# Designing a nanobody against a DUF3263 protein

The target is a DUF3263 domain-containing protein from Actinomycetes, possibly just one domain of it.

Target sequence: MLSAQDRAALDLEARFWHFAGTKEMAIRRELGESPIRHYQRVVRLLGDPEAIAYAPMTCARLRAVLERRQRRVA

Starting nanobody, numbered sequentially rather than by an antibody scheme: DVQLVESGGGVVQPGGSLRLSCVASGYLVNLLAVGWYRQAPGKEREKVAHILRSGSTGYADSAKGRFTISRDESKNTVYLQMNSLRPEDTAAYYCRAVNVFSPDDYWGQGTLVTVSS

Here is the predicted structure of the unmutated complex.
Amino acid sequence: MLSAQDRAALDLEARFWHFAGTKEMAIRRELGESPIRHYQRVVRLLGDPEAIAYAPMTCARLRAVLERRQRRVA
Amino acid sequence: DVQLVESGGGVVQPGGSLRLSCVASGYLVNLLAVGWYRQAPGKEREKVAHILRSGSTGYADSAKGRFTISRDESKNTVYLQMNSLRPEDTAAYYCRAVNVFSPDDYWGQGTLVTVSS
Repeated sequence: MLSAQDRAALDLEARFWHFAGTKEMAIRRELGESPIRHYQRVVRLLGDPEAIAYAPMTCARLRAVLERRQRRVA
Repeated sequence: DVQLVESGGGVVQPGGSLRLSCVASGYLVNLLAVGWYRQAPGKEREKVAHILRSGSTGYADSAKGRFTISRDESKNTVYLQMNSLRPEDTAAYYCRAVNVFSPDDYWGQGTLVTVSS
């Protein structure tokens, strides 16, 4: 079951962010948690069927970005 | 600020073993994809092994069957176990970390491995 914090994290990720620094300031201000804790939450949510059902396009986009960035070491 | 520190390099005889460590600070290793690379004098840097955030691993052909990459999240460390070392494994070994939530790339300072009789 998705918590309110889980939904808020996905809603924040659904917004367009030009710069990582600006997004990380918003994470602290709006979600009240560190960027690292937020990213741990997001990674957990990408494997959670309820999160995928809640925000299917956001989860799909985030999965694609993570895979693309990881390819730099593969 | 993410920093990577390699250690464990040294001089060994052919057939010997070494275990390299890459300790990350300033970020959690389970949010990173990590690769080991090496560069011998006069050659291009080449990938040796990688471990993705999921734990999935891959190896260059030259390392398969001899090297094993692993991750210990409790120590925020990635290891490269190198067995059956050969003179052609002589190189500076570097770890590289890729942050999956930003375009940032990080390299360690390197650790020297010398395989000679």

Nothing here comes from a binding experiment: every structure and every effect is a computed prediction.

1. How does L52S change the binder's engagement with the target? Prediction: It weakens engagement sharply. In the starting design, our first baseline, L52 of the binder's CDR2 loop rests against target Q70. With serine there, no reliable bound arrangement emerges. A small polar side chain probably cannot replace the nonpolar surface that leucine supplies.

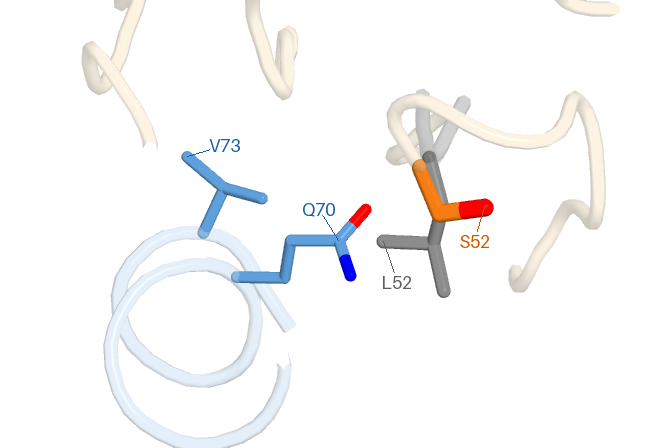
L52S near target Q70 and V73, with the old side chain in gray, the new one in orange and target residues in blue. Only one of the repeated predictions is pictured each time, with dashes for its possible hydrogen bonds; a bond that most other predictions lack is treated as absent in the text.

2. Is binding lower or higher after Y27W? Prediction: Lower. Y27, in CDR1, lies against target I36, and tryptophan keeps that contact while also reaching target Y39. Nearby, binder L31 picks up target V43, but binder L28 loses I36. The larger ring may unsettle its neighbors enough to outweigh the surface it adds, and the baseline keeps tyrosine.

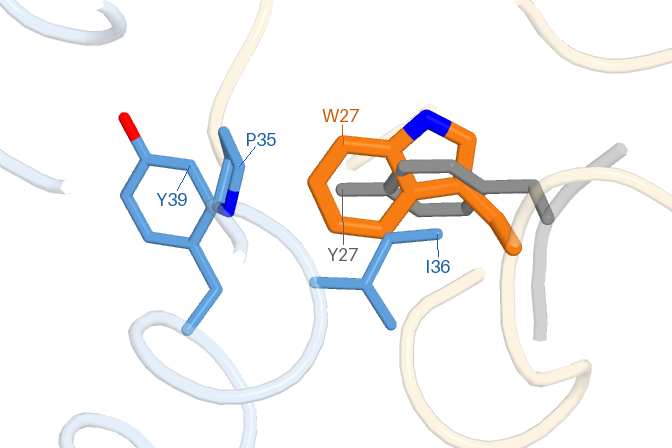
Y27W with target P35, I36 and Y39.

3. Does the L52F variant gain or lose affinity for the target? Prediction: It gains affinity. Leucine meets only target Q70, whereas phenylalanine also covers V73 and A74 at the end of the target chain. Binder A33 now touches V73 too, and the framework residue Y37 hydrogen-bonds to the V73 backbone. A broad, flat ring seems well suited to these small nonpolar residues. L52F joins the baseline.

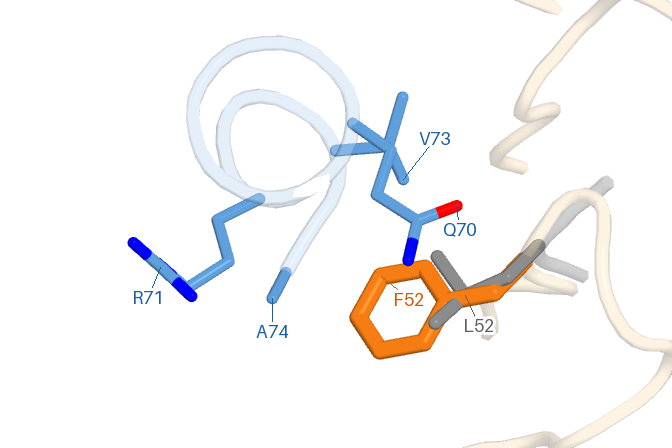
L52F with target Q70, R71, V73 and A74.

4. Is L28V good or bad news for binding? Prediction: Very bad news. L28, in CDR1, sits against target I36 and Q40, and the valine variant has no dependable predicted position on the target. Valine is also hydrophobic, but it is shorter and branches next to the backbone, so it may fail to reach the helix or may distort the loop. Leucine stays.

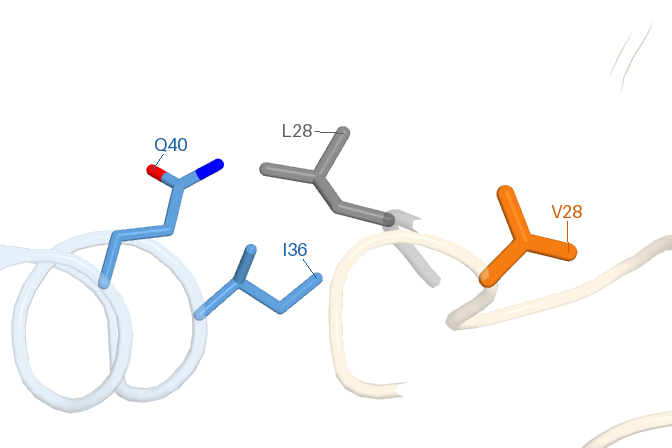
L28V with target I36 and Q40.

5. What does R53Y do to engagement with the target? Prediction: It strengthens engagement. R53, in CDR2, touches target V43 and makes a backbone hydrogen bond to target Q70. Tyrosine preserves both and adds side-chain contact with L66 and Q70. The patch formed by V43 and L66 is hydrophobic, so an aromatic ring is plausibly a better partner than a flexible, charged arginine. The baseline now carries L52F/R53Y.

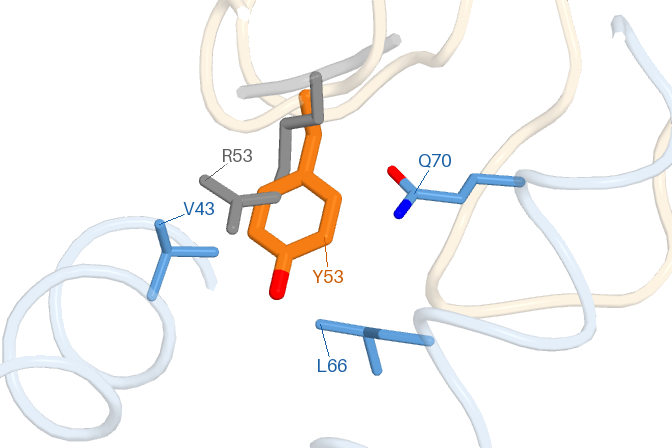
R53Y with target V43, L66 and Q70.

6. Does binding go down or up with S54D? Prediction: Down. Neither serine nor aspartate at this CDR2 position makes a lasting contact with the target, so the contacts do not explain the loss. An effect on loop shape or charge is possible, but that is a guess. The mutation is dropped.

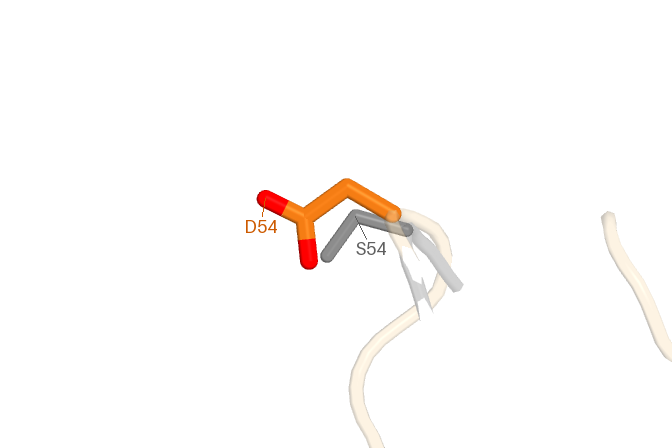
S54D, with no target residue close enough to draw.

7. Is affinity gained or lost with S56R? Prediction: Neither; it is essentially unchanged. S56, in CDR2, has no consistent partner on the target. Arginine reaches far enough to form a salt bridge with target E67, but it also brings its positive charge close to target R71. The attraction and repulsion may roughly cancel, and the baseline stays as it is.

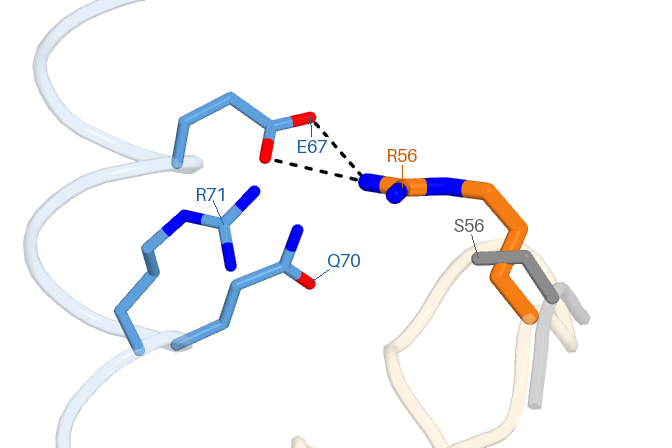
S56R with target E67, Q70 and R71.

8. What kind of news is Y27L/G35S for binding? Prediction: Very bad news. Both mutations are in CDR1. Leucine keeps tyrosine's contact with target I36, while serine, replacing a glycine that only grazes target V73, presses against that residue and hydrogen-bonds to its backbone. Meanwhile, binder Y37 loses its own bond to that backbone, and binder R96 no longer lies against target R72. This design alone cannot divide the blame between the two mutations, and neither is kept.

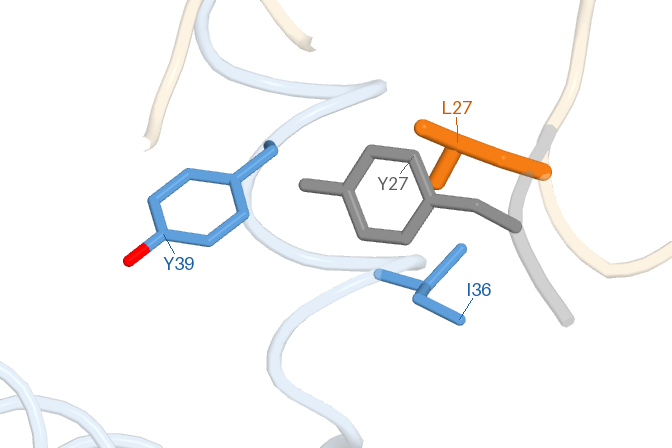
The Y27L mutation of the pair, with target I36 and Y39.

9. How does S56R/V98A affect engagement? Prediction: It strengthens engagement. R56 again forms a salt bridge with target E67, this time without the close approach to R71. In CDR3, trimming V98 to alanine gives up contact with target V73 but retains R72, and neighboring binder N99 gains a backbone hydrogen bond to R72. The smaller side chain may let the loop settle closer. Since S56R alone made little difference, V98A looks important, but it is never tested alone and the gain may need both. Both enter the baseline.

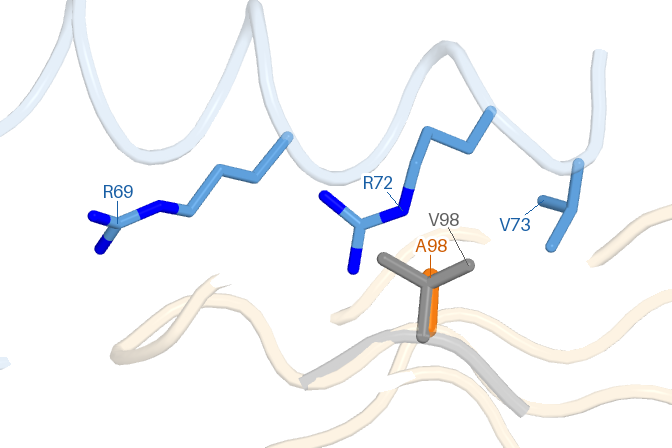
The V98A mutation of the pair, with target R69, R72 and V73.

10. Is binding lower or higher after G26Y? Prediction: Neither; it is about the same. G26, in CDR1, only brushes target I36, and the much larger tyrosine does no more. The ring apparently finds nothing useful to cover at this edge of the interface, so the baseline keeps glycine.

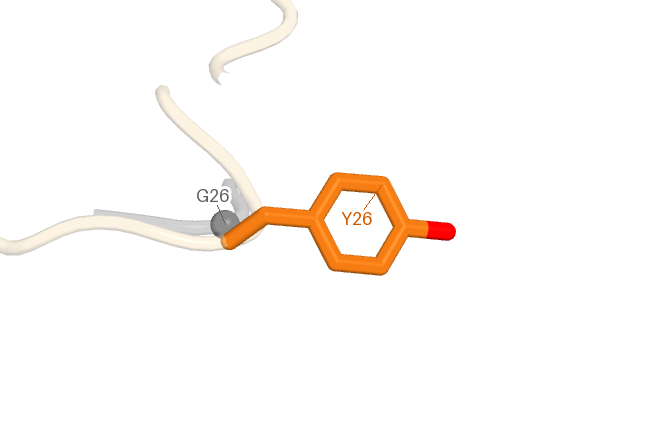
G26Y, with no target residue near enough to be shown.

11. Does the F52N variant gain or lose affinity? Prediction: It loses a great deal. Asparagine still touches target Q70 but gives up phenylalanine's contacts with V73 and A74. Binder K47 now meets A74, without making up the difference. As with serine, a small polar side chain seems a poor match for this nonpolar stretch, and F52 remains.

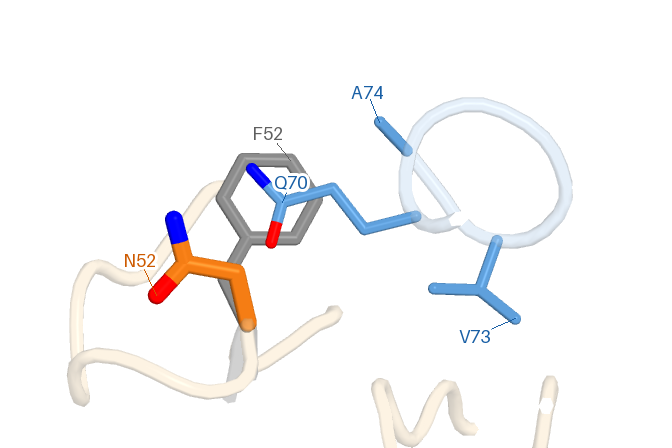
F52N with target Q70, V73 and A74.

12. Is Y53N/N99D welcome or unwelcome news for binding? Prediction: Very unwelcome. Asparagine at 53 retains the backbone hydrogen bond to target Q70 but loses tyrosine's side-chain contacts with V43, L66 and Q70. In CDR3, aspartate at 99 loses the backbone bond to target R72 and only skims R69, forming no salt bridge with either arginine. Binder A33 also parts from target V73. Either mutation could account for the drop, and both are discarded.

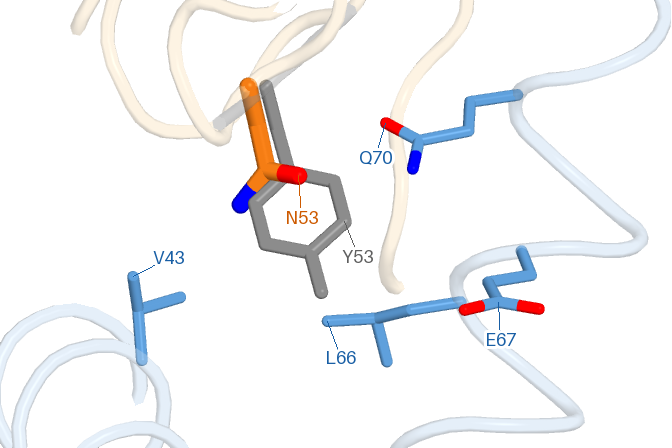
The Y53N mutation of the pair, with target V43, L66, E67 and Q70.

13. How does R56H/R96N change engagement with the target? Prediction: It weakens engagement severely. In the baseline, R56 pairs with target E67, while R96 in CDR3 lies along target R72 and hydrogen-bonds to its backbone, despite their like charges. The double mutant cannot be placed on the target with confidence. Both replacements are shorter and may fall short of those partners, though their effects cannot be separated. Both arginines stay.

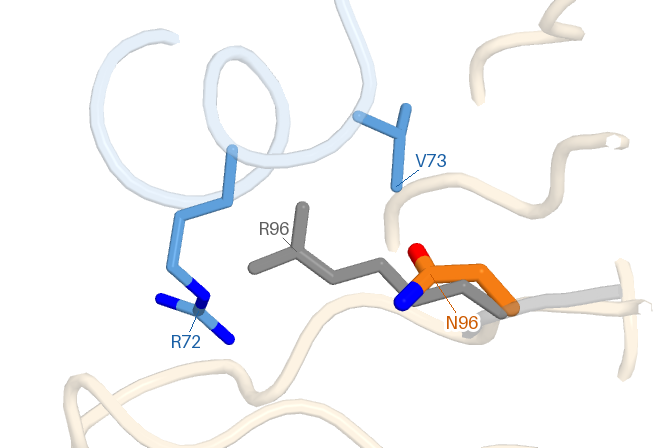
R96N with target R72 and V73, shown with the variant laid onto the baseline's pose.

14. Does binding fall or rise after F52L? Prediction: It falls. Restoring the original leucine leaves this position touching only target Q70, and binder A33 loses V73 as well. New contacts from binder K47 to A74 and binder R96 to V73 do not compensate. Leucine costs less than asparagine did, which suggests that nonpolar character helps and that the reach of a ring helps further. The baseline keeps F52.

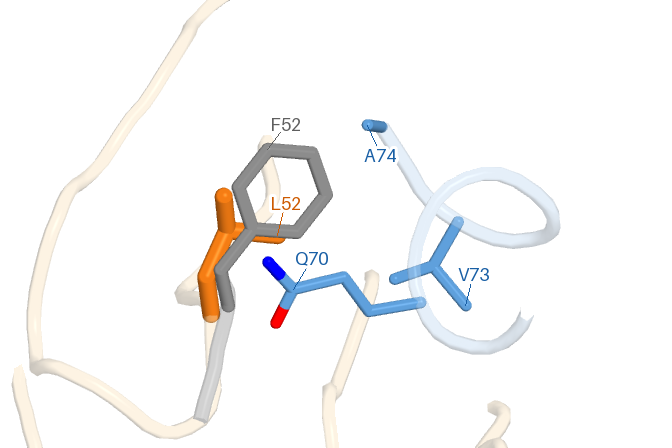
F52L with target Q70, V73 and A74.

15. Does L31I bring a gain or a loss of affinity? Prediction: A large loss. At this CDR1 position, leucine and isoleucine both touch target Y39, Q40 and V43, so the contacts offer no explanation. The two are isomers, and moving the branch closer to the backbone may spoil the fit or strain the loop. L31 is retained.

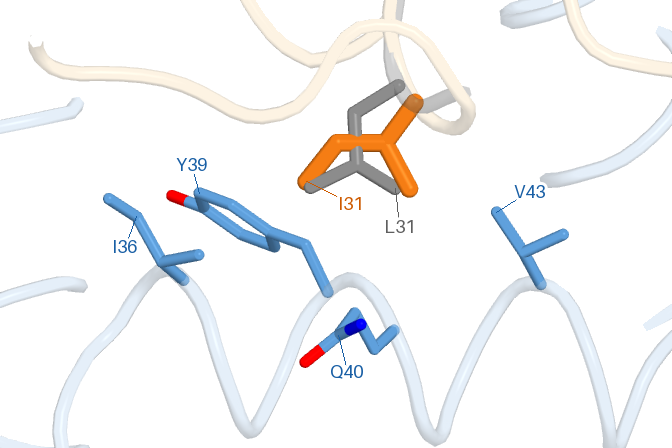
L31I with target I36, Y39, Q40 and V43.

16. Is Y27L on its own good or bad news for binding? Prediction: Very bad news. Leucine touches target I36 just as tyrosine does, so the contacts again leave the result unexplained. With tryptophan also worse, though less so, the position seems to favor an aromatic ring of tyrosine's size. Y27L could thus account for much of the loss in design 8, although the baseline has changed since then. Tyrosine stays.

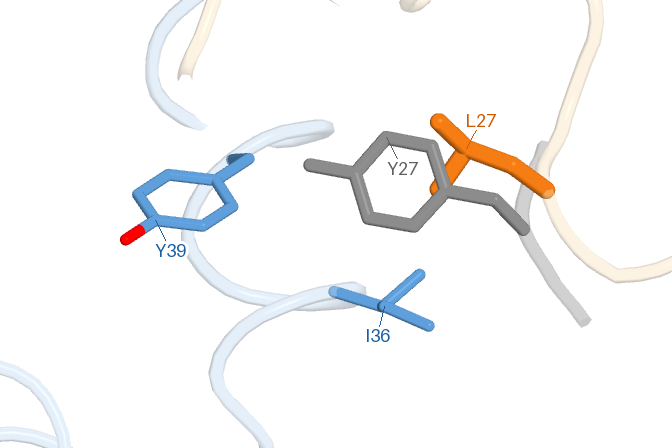
Y27L with target I36 and Y39.

17. What happens to engagement with H50L? Prediction: It becomes much weaker. H50, in CDR2, lies against target V73 and A74, and leucine does too. However, binder F52 loses its contact with A74, while binder K47 gains one. Histidine's flat ring may help hold the target's tail where F52 can cover it, something a more hydrophobic side chain does not guarantee. The baseline is unchanged.

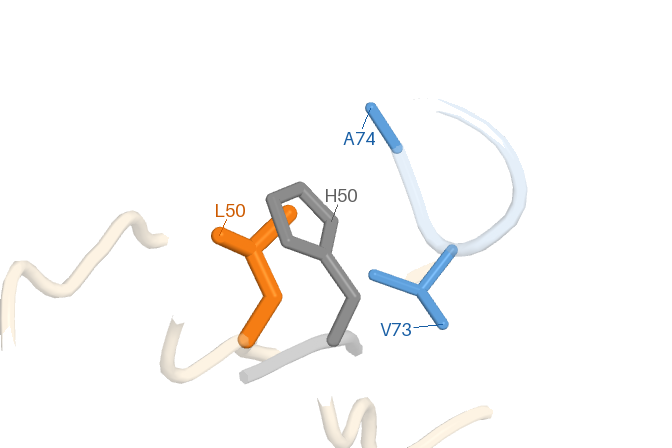
H50L with target V73 and A74.

18. Is binding lower or higher after G35R? Prediction: Much lower. Where glycine only grazes target V73, arginine contacts both V73 and A74 and hydrogen-bonds to their backbone. Binder R96 gains V73 but stops lying against target R72, and binder A33 and H50 both lose V73. The long side chain probably takes up room that the target's tail needs, displacing better contacts than it makes. Glycine stays.

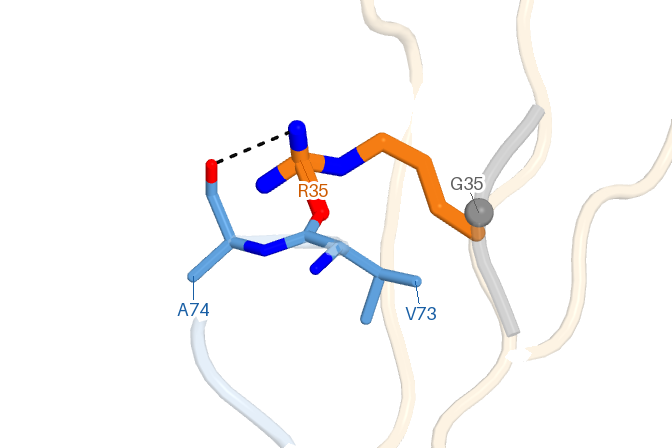
G35R with target V73 and A74.

The best design overall is design 9, which carries L52F/R53Y/S56R/V98A. It is predicted to bind far better than the starting nanobody, and its interface is modelled with confidence.

Final sequence: DVQLVESGGGVVQPGGSLRLSCVASGYLVNLLAVGWYRQAPGKEREKVAHIFYSGRTGYADSAKGRFTISRDESKNTVYLQMNSLRPEDTAAYYCRAANVFSPDDYWGQGTLVTVSS

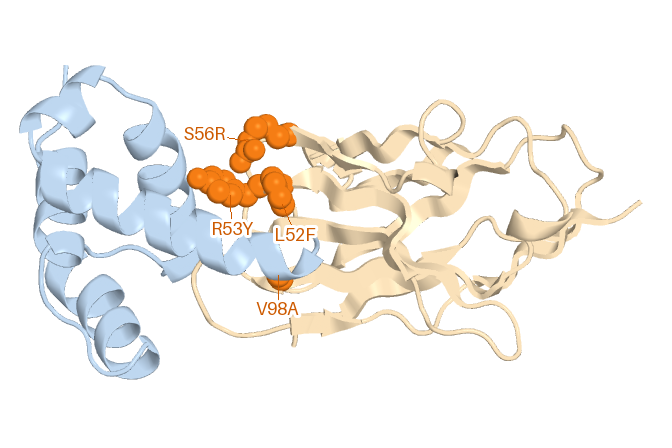
The final complex, with the target in pale blue, the binder in pale orange and the side chains that differ from the start as orange spheres.

So what does this target want from a binder? Along its helix at I36, Y39, Q40 and V43, the predictions favor a precise fit from CDR1: tyrosine at binder position 27 and leucines at 28 and 31. Even conservative hydrophobic swaps are predicted to be costly here. Binder V100 and F101, which are never varied, bridge toward target L66 and make backbone hydrogen bonds to R69, with F101 also covering Y39, V42 and V43.

In CDR2, the predictions favor rings: Y53 over target V43, L66 and Q70, F52 across Q70, V73 and A74, and H50 beside the last two. The target's tail appears to need room, with glycine at binder position 35 and hydrogen bonds to its backbone from binder Y37 and R96. The predictions also favor a small A98 together with R56, whose salt bridge to target E67 brings no clear gain alone.

They argue against small polar residues at binder position 52, bulk at 35, aspartate at 54, and the paired substitutions Y53N/N99D and R56H/R96N. Above all, they favor new contacts that leave the existing ones in place.